User: Here is the target, an orphan protein from Reinekea, or possibly one domain of it: MNRIGLGSLIMTSVILCACASDPVMETADNETSTPQVPSVIFLQYLNQQAPILICNQDPQVACLNMPTSLCQASVQASAERCGPELLKAWPASFAENQANATRYAQEYRNCLLQDWVDEYGLQTARLEACGIQLPPSSESTP

And here is the starting minibinder, 66 residues long: VSEEEFREFARYLKRQFRRYLRENGLAADSEEAQAYLRIMIDVNMFFAYGEDDDIDFDELKDAILA

Predicted complex (target, then binder):
Amino acid sequence: MNRIGLGSLIMTSVILCACASDPVMETADNETSTPQVPSVIFLQYLNQQAPILICNQDPQVACLNMPTSLCQASVQASAERCGPELLKAWPASFAENQANATRYAQEYRNCLLQDWVDEYGLQTARLEACGIQLPPSSESTP
Amino acid sequence: VSEEEFREFARYLKRQFRRYLRENGLAADSEEAQAYLRIMIDVNMFFAYGEDDDIDFDELKDAILA
């Protein structure tokens, strides 16, 4: 009588859920709602690309008027100090979505810029003149 | 984003992705390679364009894989 609707939905569901694989019994044991990104892999990508991403593509960093070679060397040095600290603060993995990628990329960028303040004497007033507002450091007060 | 800027961006990412595949002995359609590609796209979009959604993720992915 009204079973025709169920047959249509089943066919449509199979096609629309190609990634979900509804007839695969073994898939039920692998309940992953969202793929996971290992934080080490994410950090590796950032470290590899950061000289270009920070020094060549970031307009607020461009405002600082650093020579490109100095900027890229500074990014590499700061990344060596930031990586271990970020990994301690980051979960071992996180859900793969744009919000998380943005959050952790922004935390990475903030750590590098804060390291420039701490290790290279970059003045916070110069950052602010270029529109860069770093979050307050909870460890900062001597 | 202009058409020329989009093509340069996609070409740059395509070169980086192909290098990654070669260095790791991966097929482009493998699960590991696809996960890396999504990271690559998200990170590069963030730094190049910030929180602005000028570029469609799927369009860029298709251009990189073409």

Which part of the target are we looking at?

Model: A mostly helical surface, formed by target residues between I41 and Q57 and between Q98 and R109, with a strand at Q36 to P38 and some loop residues alongside. Every structure here is computed, as is every judgment that a swap strengthens, weakens or maintains binding. The starting binder has no reliable placement on the target. It is our first template, meaning the best design so far, on which each variant is built.

User: What do F46L and A48Q do together, in the binder's second helix?

Model: Predicted affinity decreases. One swap trades an aromatic ring for a smaller aliphatic group, and the other adds a longer, polar side chain. Neither template nor variant is placed with confidence, so contacts cannot explain the drop.

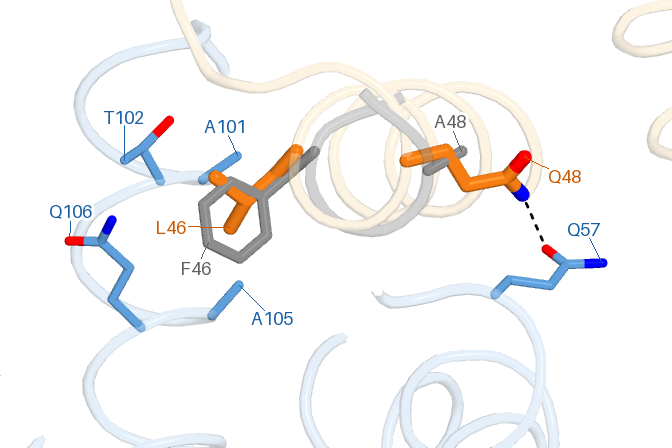
F46L and A48Q near target Q57, A101, T102, A105 and Q106, with old side chains in gray, new ones in orange and target residues in blue. Throughout, dashed lines are the polar contacts of just the one model drawn; the text follows the consensus of the predictions, so the two can differ.

User: And F47I, in the same helix?

Model: The predicted effect is negative. Isoleucine is still hydrophobic, but smaller and branched near the backbone. The ring may matter, though both placements are too uncertain to show why.

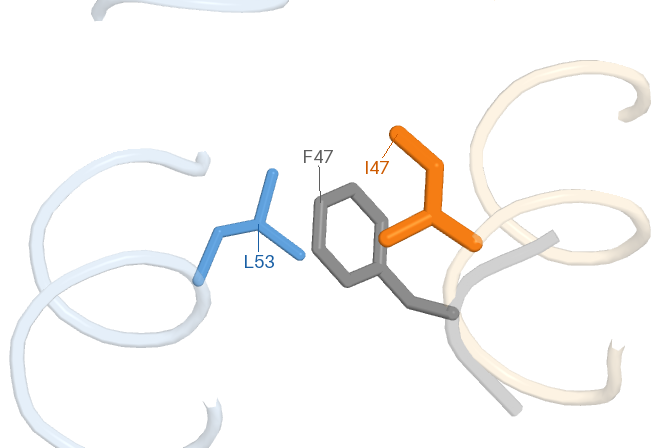
F47I beside target L53, with the old binder overlaid on the new pose.

User: How about R38F, also in the second helix?

Model: The modelled interaction gets stronger. The binder now settles into a defined position, with its F38 against target V37, E96, N97 and A101. A ring plausibly covers the valine and alanine better than a flexible, charged arginine can. This variant becomes the template.

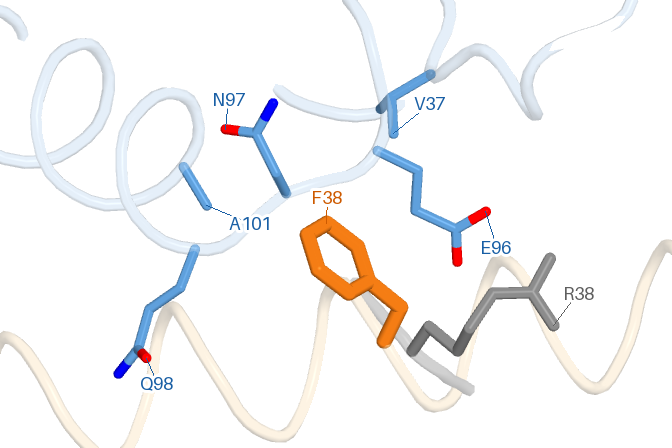
R38F with target V37, E96, N97, Q98 and A101.

User: What happens with M40W?

Model: Predicted affinity decreases sharply. The binder's M40, in the second helix, rests against target Y45, and with tryptophan the placement is no longer reliable. Methionine can probably bend around the tyrosine where a rigid double ring cannot.

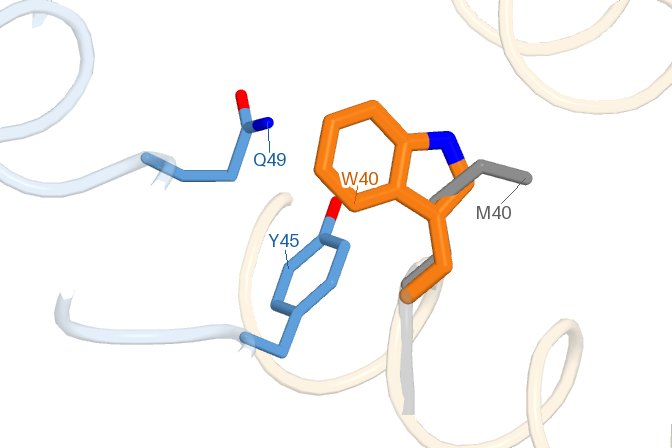
M40W near target Y45 and Q49, overlaid on the template's pose.

User: Suppose we combine Q16I, in the first helix, with F47R.

Model: That variant is much less likely to bind, by the model. The binder's Q16 only grazes target Y45 and Q49, while its F47 lies against target L46, L53, I54 and R109. The variant has no dependable pose. Putting a positive charge among hydrophobic residues and beside another arginine is the likelier cause, but Q16I may contribute.

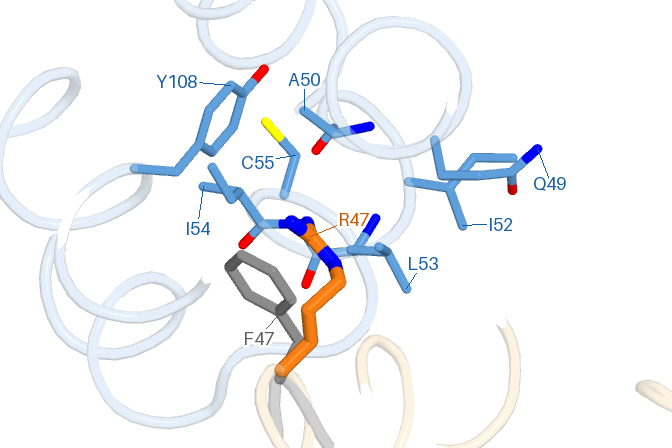
F47R among target residues including I52, L53, I54 and Y108, overlaid on the template's pose.

User: What about Q16Y with Q34N?

Model: The pair is computed to be very unfavorable, and the binder's position becomes uncertain. Both glutamines make only light contact, Q16 with target Y45 and Q49, and Q34, in the second helix, with target E96. Those contacts hardly explain so large a loss. Replacing Q16 may matter, or asparagine may weaken the helix.

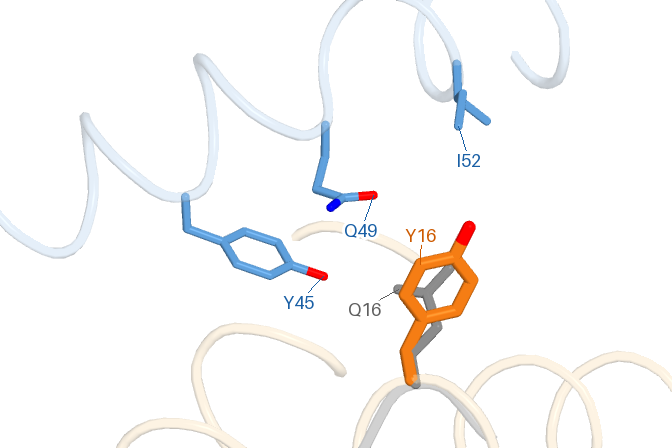
Q16Y near target Y45, Q49 and I52, overlaid on the template's pose.

User: And Y12W together with I39R?

Model: The modelled interaction gets far weaker. The binder's Y12, in the first helix, brushes target Q49, I52 and Q57, while I39, in the second, nestles against target V37, F42 and Y45. Afterwards the model cannot place the binder reliably. Arginine seems a poor match for that hydrophobic patch, although the added bulk of tryptophan cannot be ruled out.

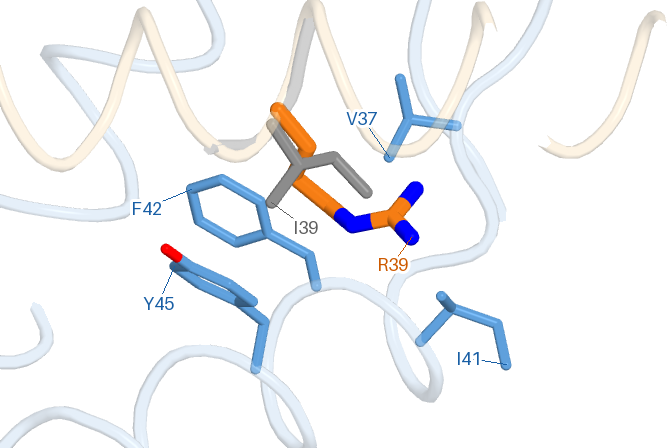
I39R with target V37, I41, F42 and Y45, overlaid on the template's pose.

User: How does Y36D fare?

Model: Its predicted effect is strongly negative. The binder's Y36, in the second helix, leans on target Y45, and the defined pose disappears with aspartate. A short, charged side chain presumably cannot replace that contact between aromatic residues.

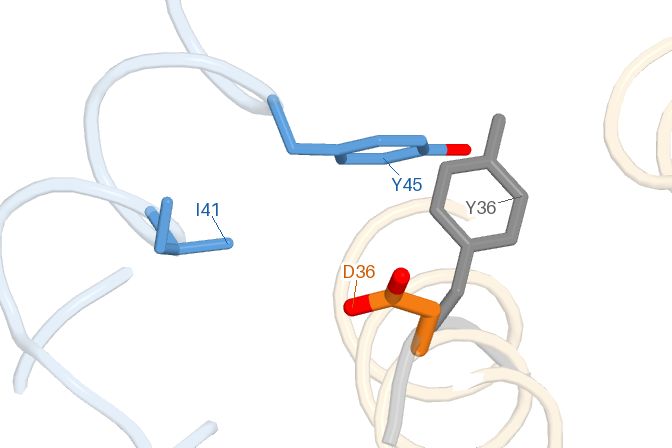
Y36D near target I41 and Y45, overlaid on the template's pose.

User: What do F46K and F57L do?

Model: Predicted affinity decreases steeply, and no trustworthy pose remains. The binder's F46 lies across target T102, A105, Q106 and R109. Lysine removes that flat surface and brings a positive charge near R109, which could explain the loss. The binder's F57, in the third helix, has no consistent target contact, but changing it might disturb the fold.

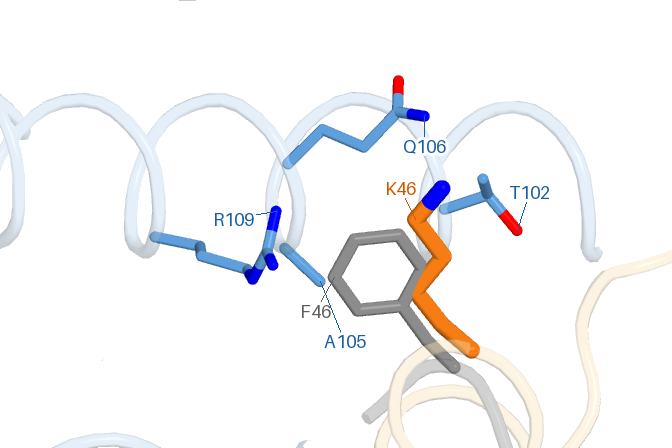
F46K with target T102, A105, Q106 and R109.

User: How about D42Q with M45R, both in the second helix?

Model: The modelled interaction gets much stronger. The binder's Q42 sits against target Q98 and A101, as D42 does in the template, but without a charge. Where M45 only skims target Q98, R45 forms a hydrogen bond to it. Elsewhere, the binder's Y12 gains a hydrogen bond to target Q57, and its E51 comes to rest on target T102. Both the new bonds and the easier burial of a neutral side chain could help, so neither swap gets sole credit. Both enter the template.

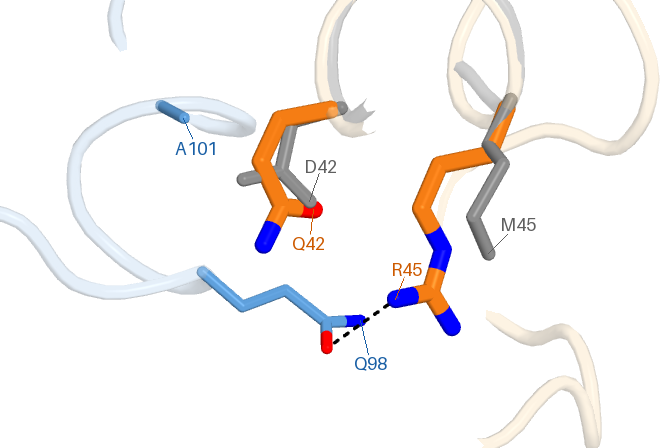
D42Q and M45R with target Q98 and A101.

User: And R45E plus F47K?

Model: By the model, the binder becomes far less likely to bind, and its placement turns uncertain. Glutamate cannot donate the hydrogen bond that R45 makes to target Q98. Lysine replaces the ring lying against target L53, I54 and R109, much as arginine does in F47R. Either swap could account for the loss.

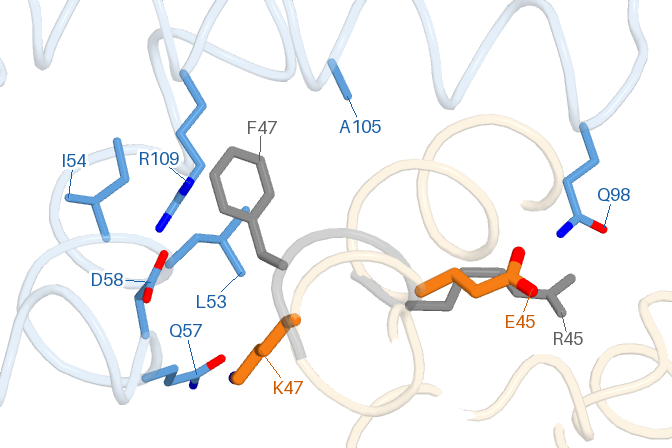
R45E and F47K near target residues including L53, I54, Q98 and R109, overlaid on the template's pose.

User: What does E51S do, in the loop after the second helix?

Model: Predicted affinity stays about the same. The binder's E51 rests on target T102, whereas serine makes only glancing contact with T102 and Q106. The long acidic side chain therefore seems dispensable here. With no clear gain, the template keeps E51.

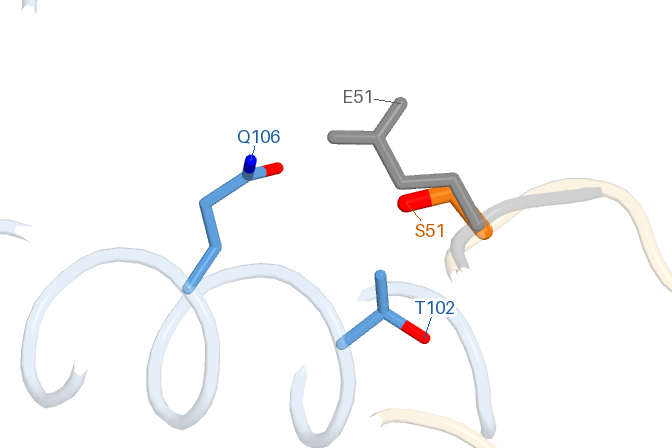
E51S with target T102 and Q106, with the old binder overlaid on the new pose.

User: What about F38D?

Model: It is computed to be highly unfavorable. The ring's contacts with target V37, E96, N97 and A101 give way to an unreliable pose. Aspartate covers little surface and may repel E96. Since the original, positively charged arginine also does worse than phenylalanine, hydrophobic coverage is the better explanation for both results.

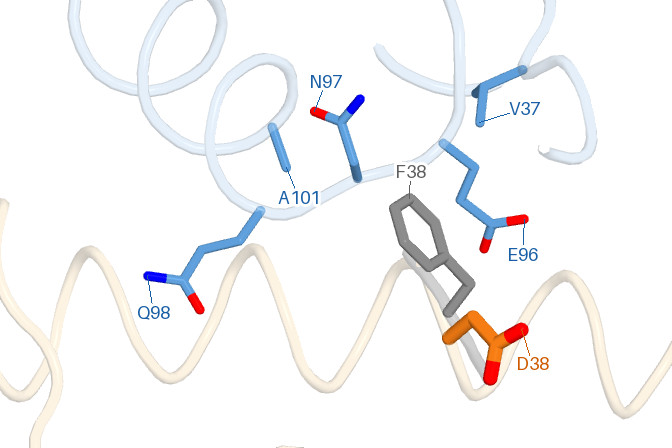
F38D with target V37, E96, N97, Q98 and A101.

User: And A35R with D53P?

Model: Predicted affinity increases. Neither old residue contacts the target consistently. The binder's R35, in the second helix, now reaches target P38, and its P53, in a loop, lightly touches target Q98. Elsewhere, the binder's Q16 settles against target Y45 and hydrogen bonds to it, and its V43 gains contact with target L53, while the bond from binder Y12 to target Q57 is lost. Arginine's reach or a stiffer loop could be responsible, and the pair becomes part of the template.

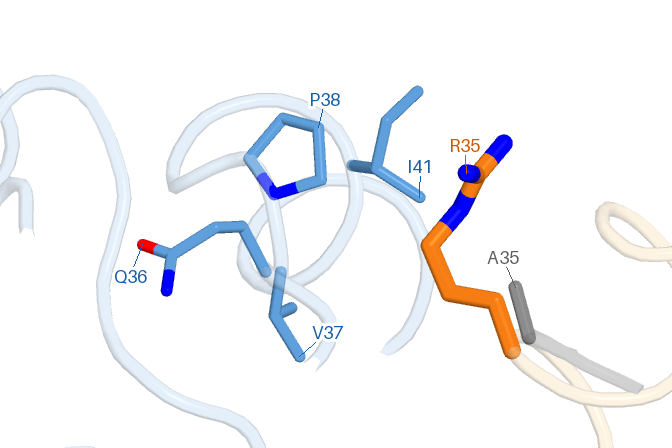
A35R near target Q36, V37, P38 and I41.

User: How does A48L compare?

Model: The modelled interaction gets weaker. The binder's A48 just brushes target Q57 and P59, and leucine makes fuller contact with Q57. However, binder Q16 loses its snug fit against target Y45, and binder V43 its contact with target L53. The extra bulk may shift the binder, which would also fit the earlier loss with the pair containing A48Q.

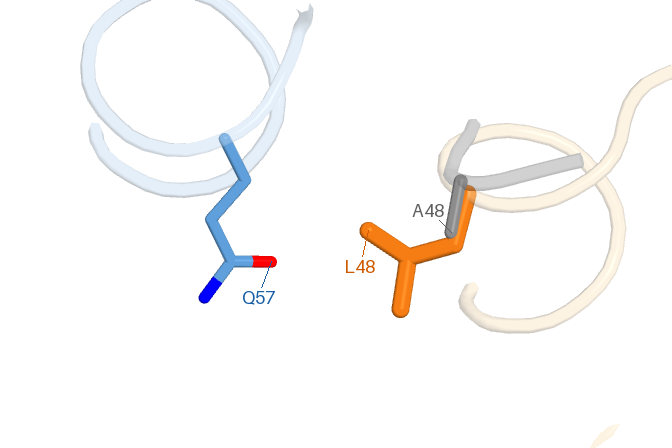
A48L beside target Q57.

User: What about Q34L with Y36W?

Model: The predicted effect is negative. The binder's position 34 has no regular target contact with either side chain. W36 keeps tyrosine's contact with target Y45 and adds target I41, but again the close fit of binder Q16 on target Y45 and of binder V43 on target L53 is lost. The larger ring may nudge the helix, though Q34L could share the blame. The template stays as it is.

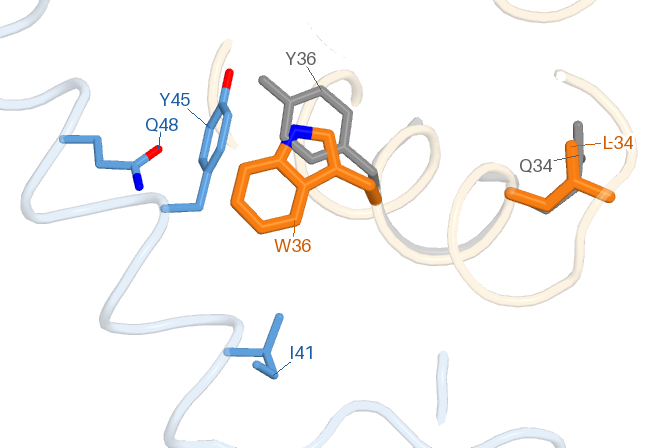
Q34L and Y36W with target I41, Y45 and Q48.

User: Which design comes out best overall?

Model: The one carrying A35R, R38F, D42Q, M45R and D53P. Its modelled interaction is far stronger than the starting binder's, and its interface is predicted with confidence.

Its sequence is: VSEEEFREFARYLKRQFRRYLRENGLAADSEEAQRYLFIMIQVNRFFAYGEDPDIDFDELKDAILA

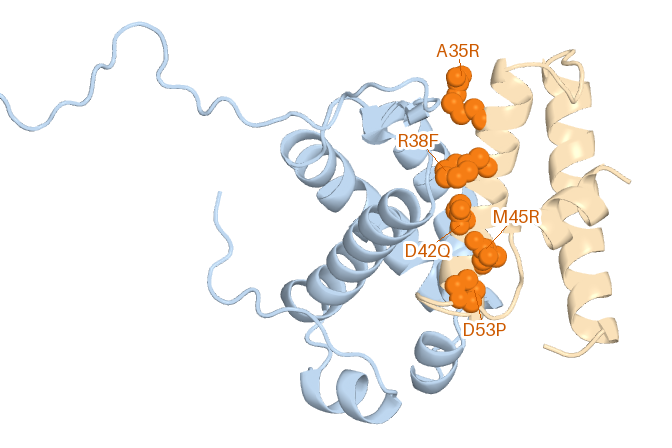
The whole final complex, with the target in pale blue, the binder in pale orange and side chains that differ from the start as orange spheres.

User: So what does this target want from a binder?

Model: The predictions favor a helix with a largely hydrophobic face, here the binder's second. They favor phenylalanine at binder position 38, over target V37 and A101, at 46, across target T102 to R109, and at 47, against target L46, L53 and I54. Binder Y36, I39, M40 and V43 gather around target Y45, with I39 and V43 also meeting target F42.

Polar side chains complete the modelled interface. Binder Q16 and N44 hydrogen bond to target Y45, while a neutral Q42 and a hydrogen-bonding R45 meet target Q98. Binder R35 reaches target P38. Binder E51 bonds to target Q106, though serine does about as well in an earlier template. The evidence for positions 16, 35, 39, 42, 45, 46 and 53 comes from paired swaps, and V43 and N44 are never varied.

The predictions argue against charges at binder positions 36 and 38, and probably at 39, 46 and 47. They also disfavor extra bulk at 40 and 48, and possibly at 36, since a larger side chain can gain a local contact while the fit elsewhere suffers.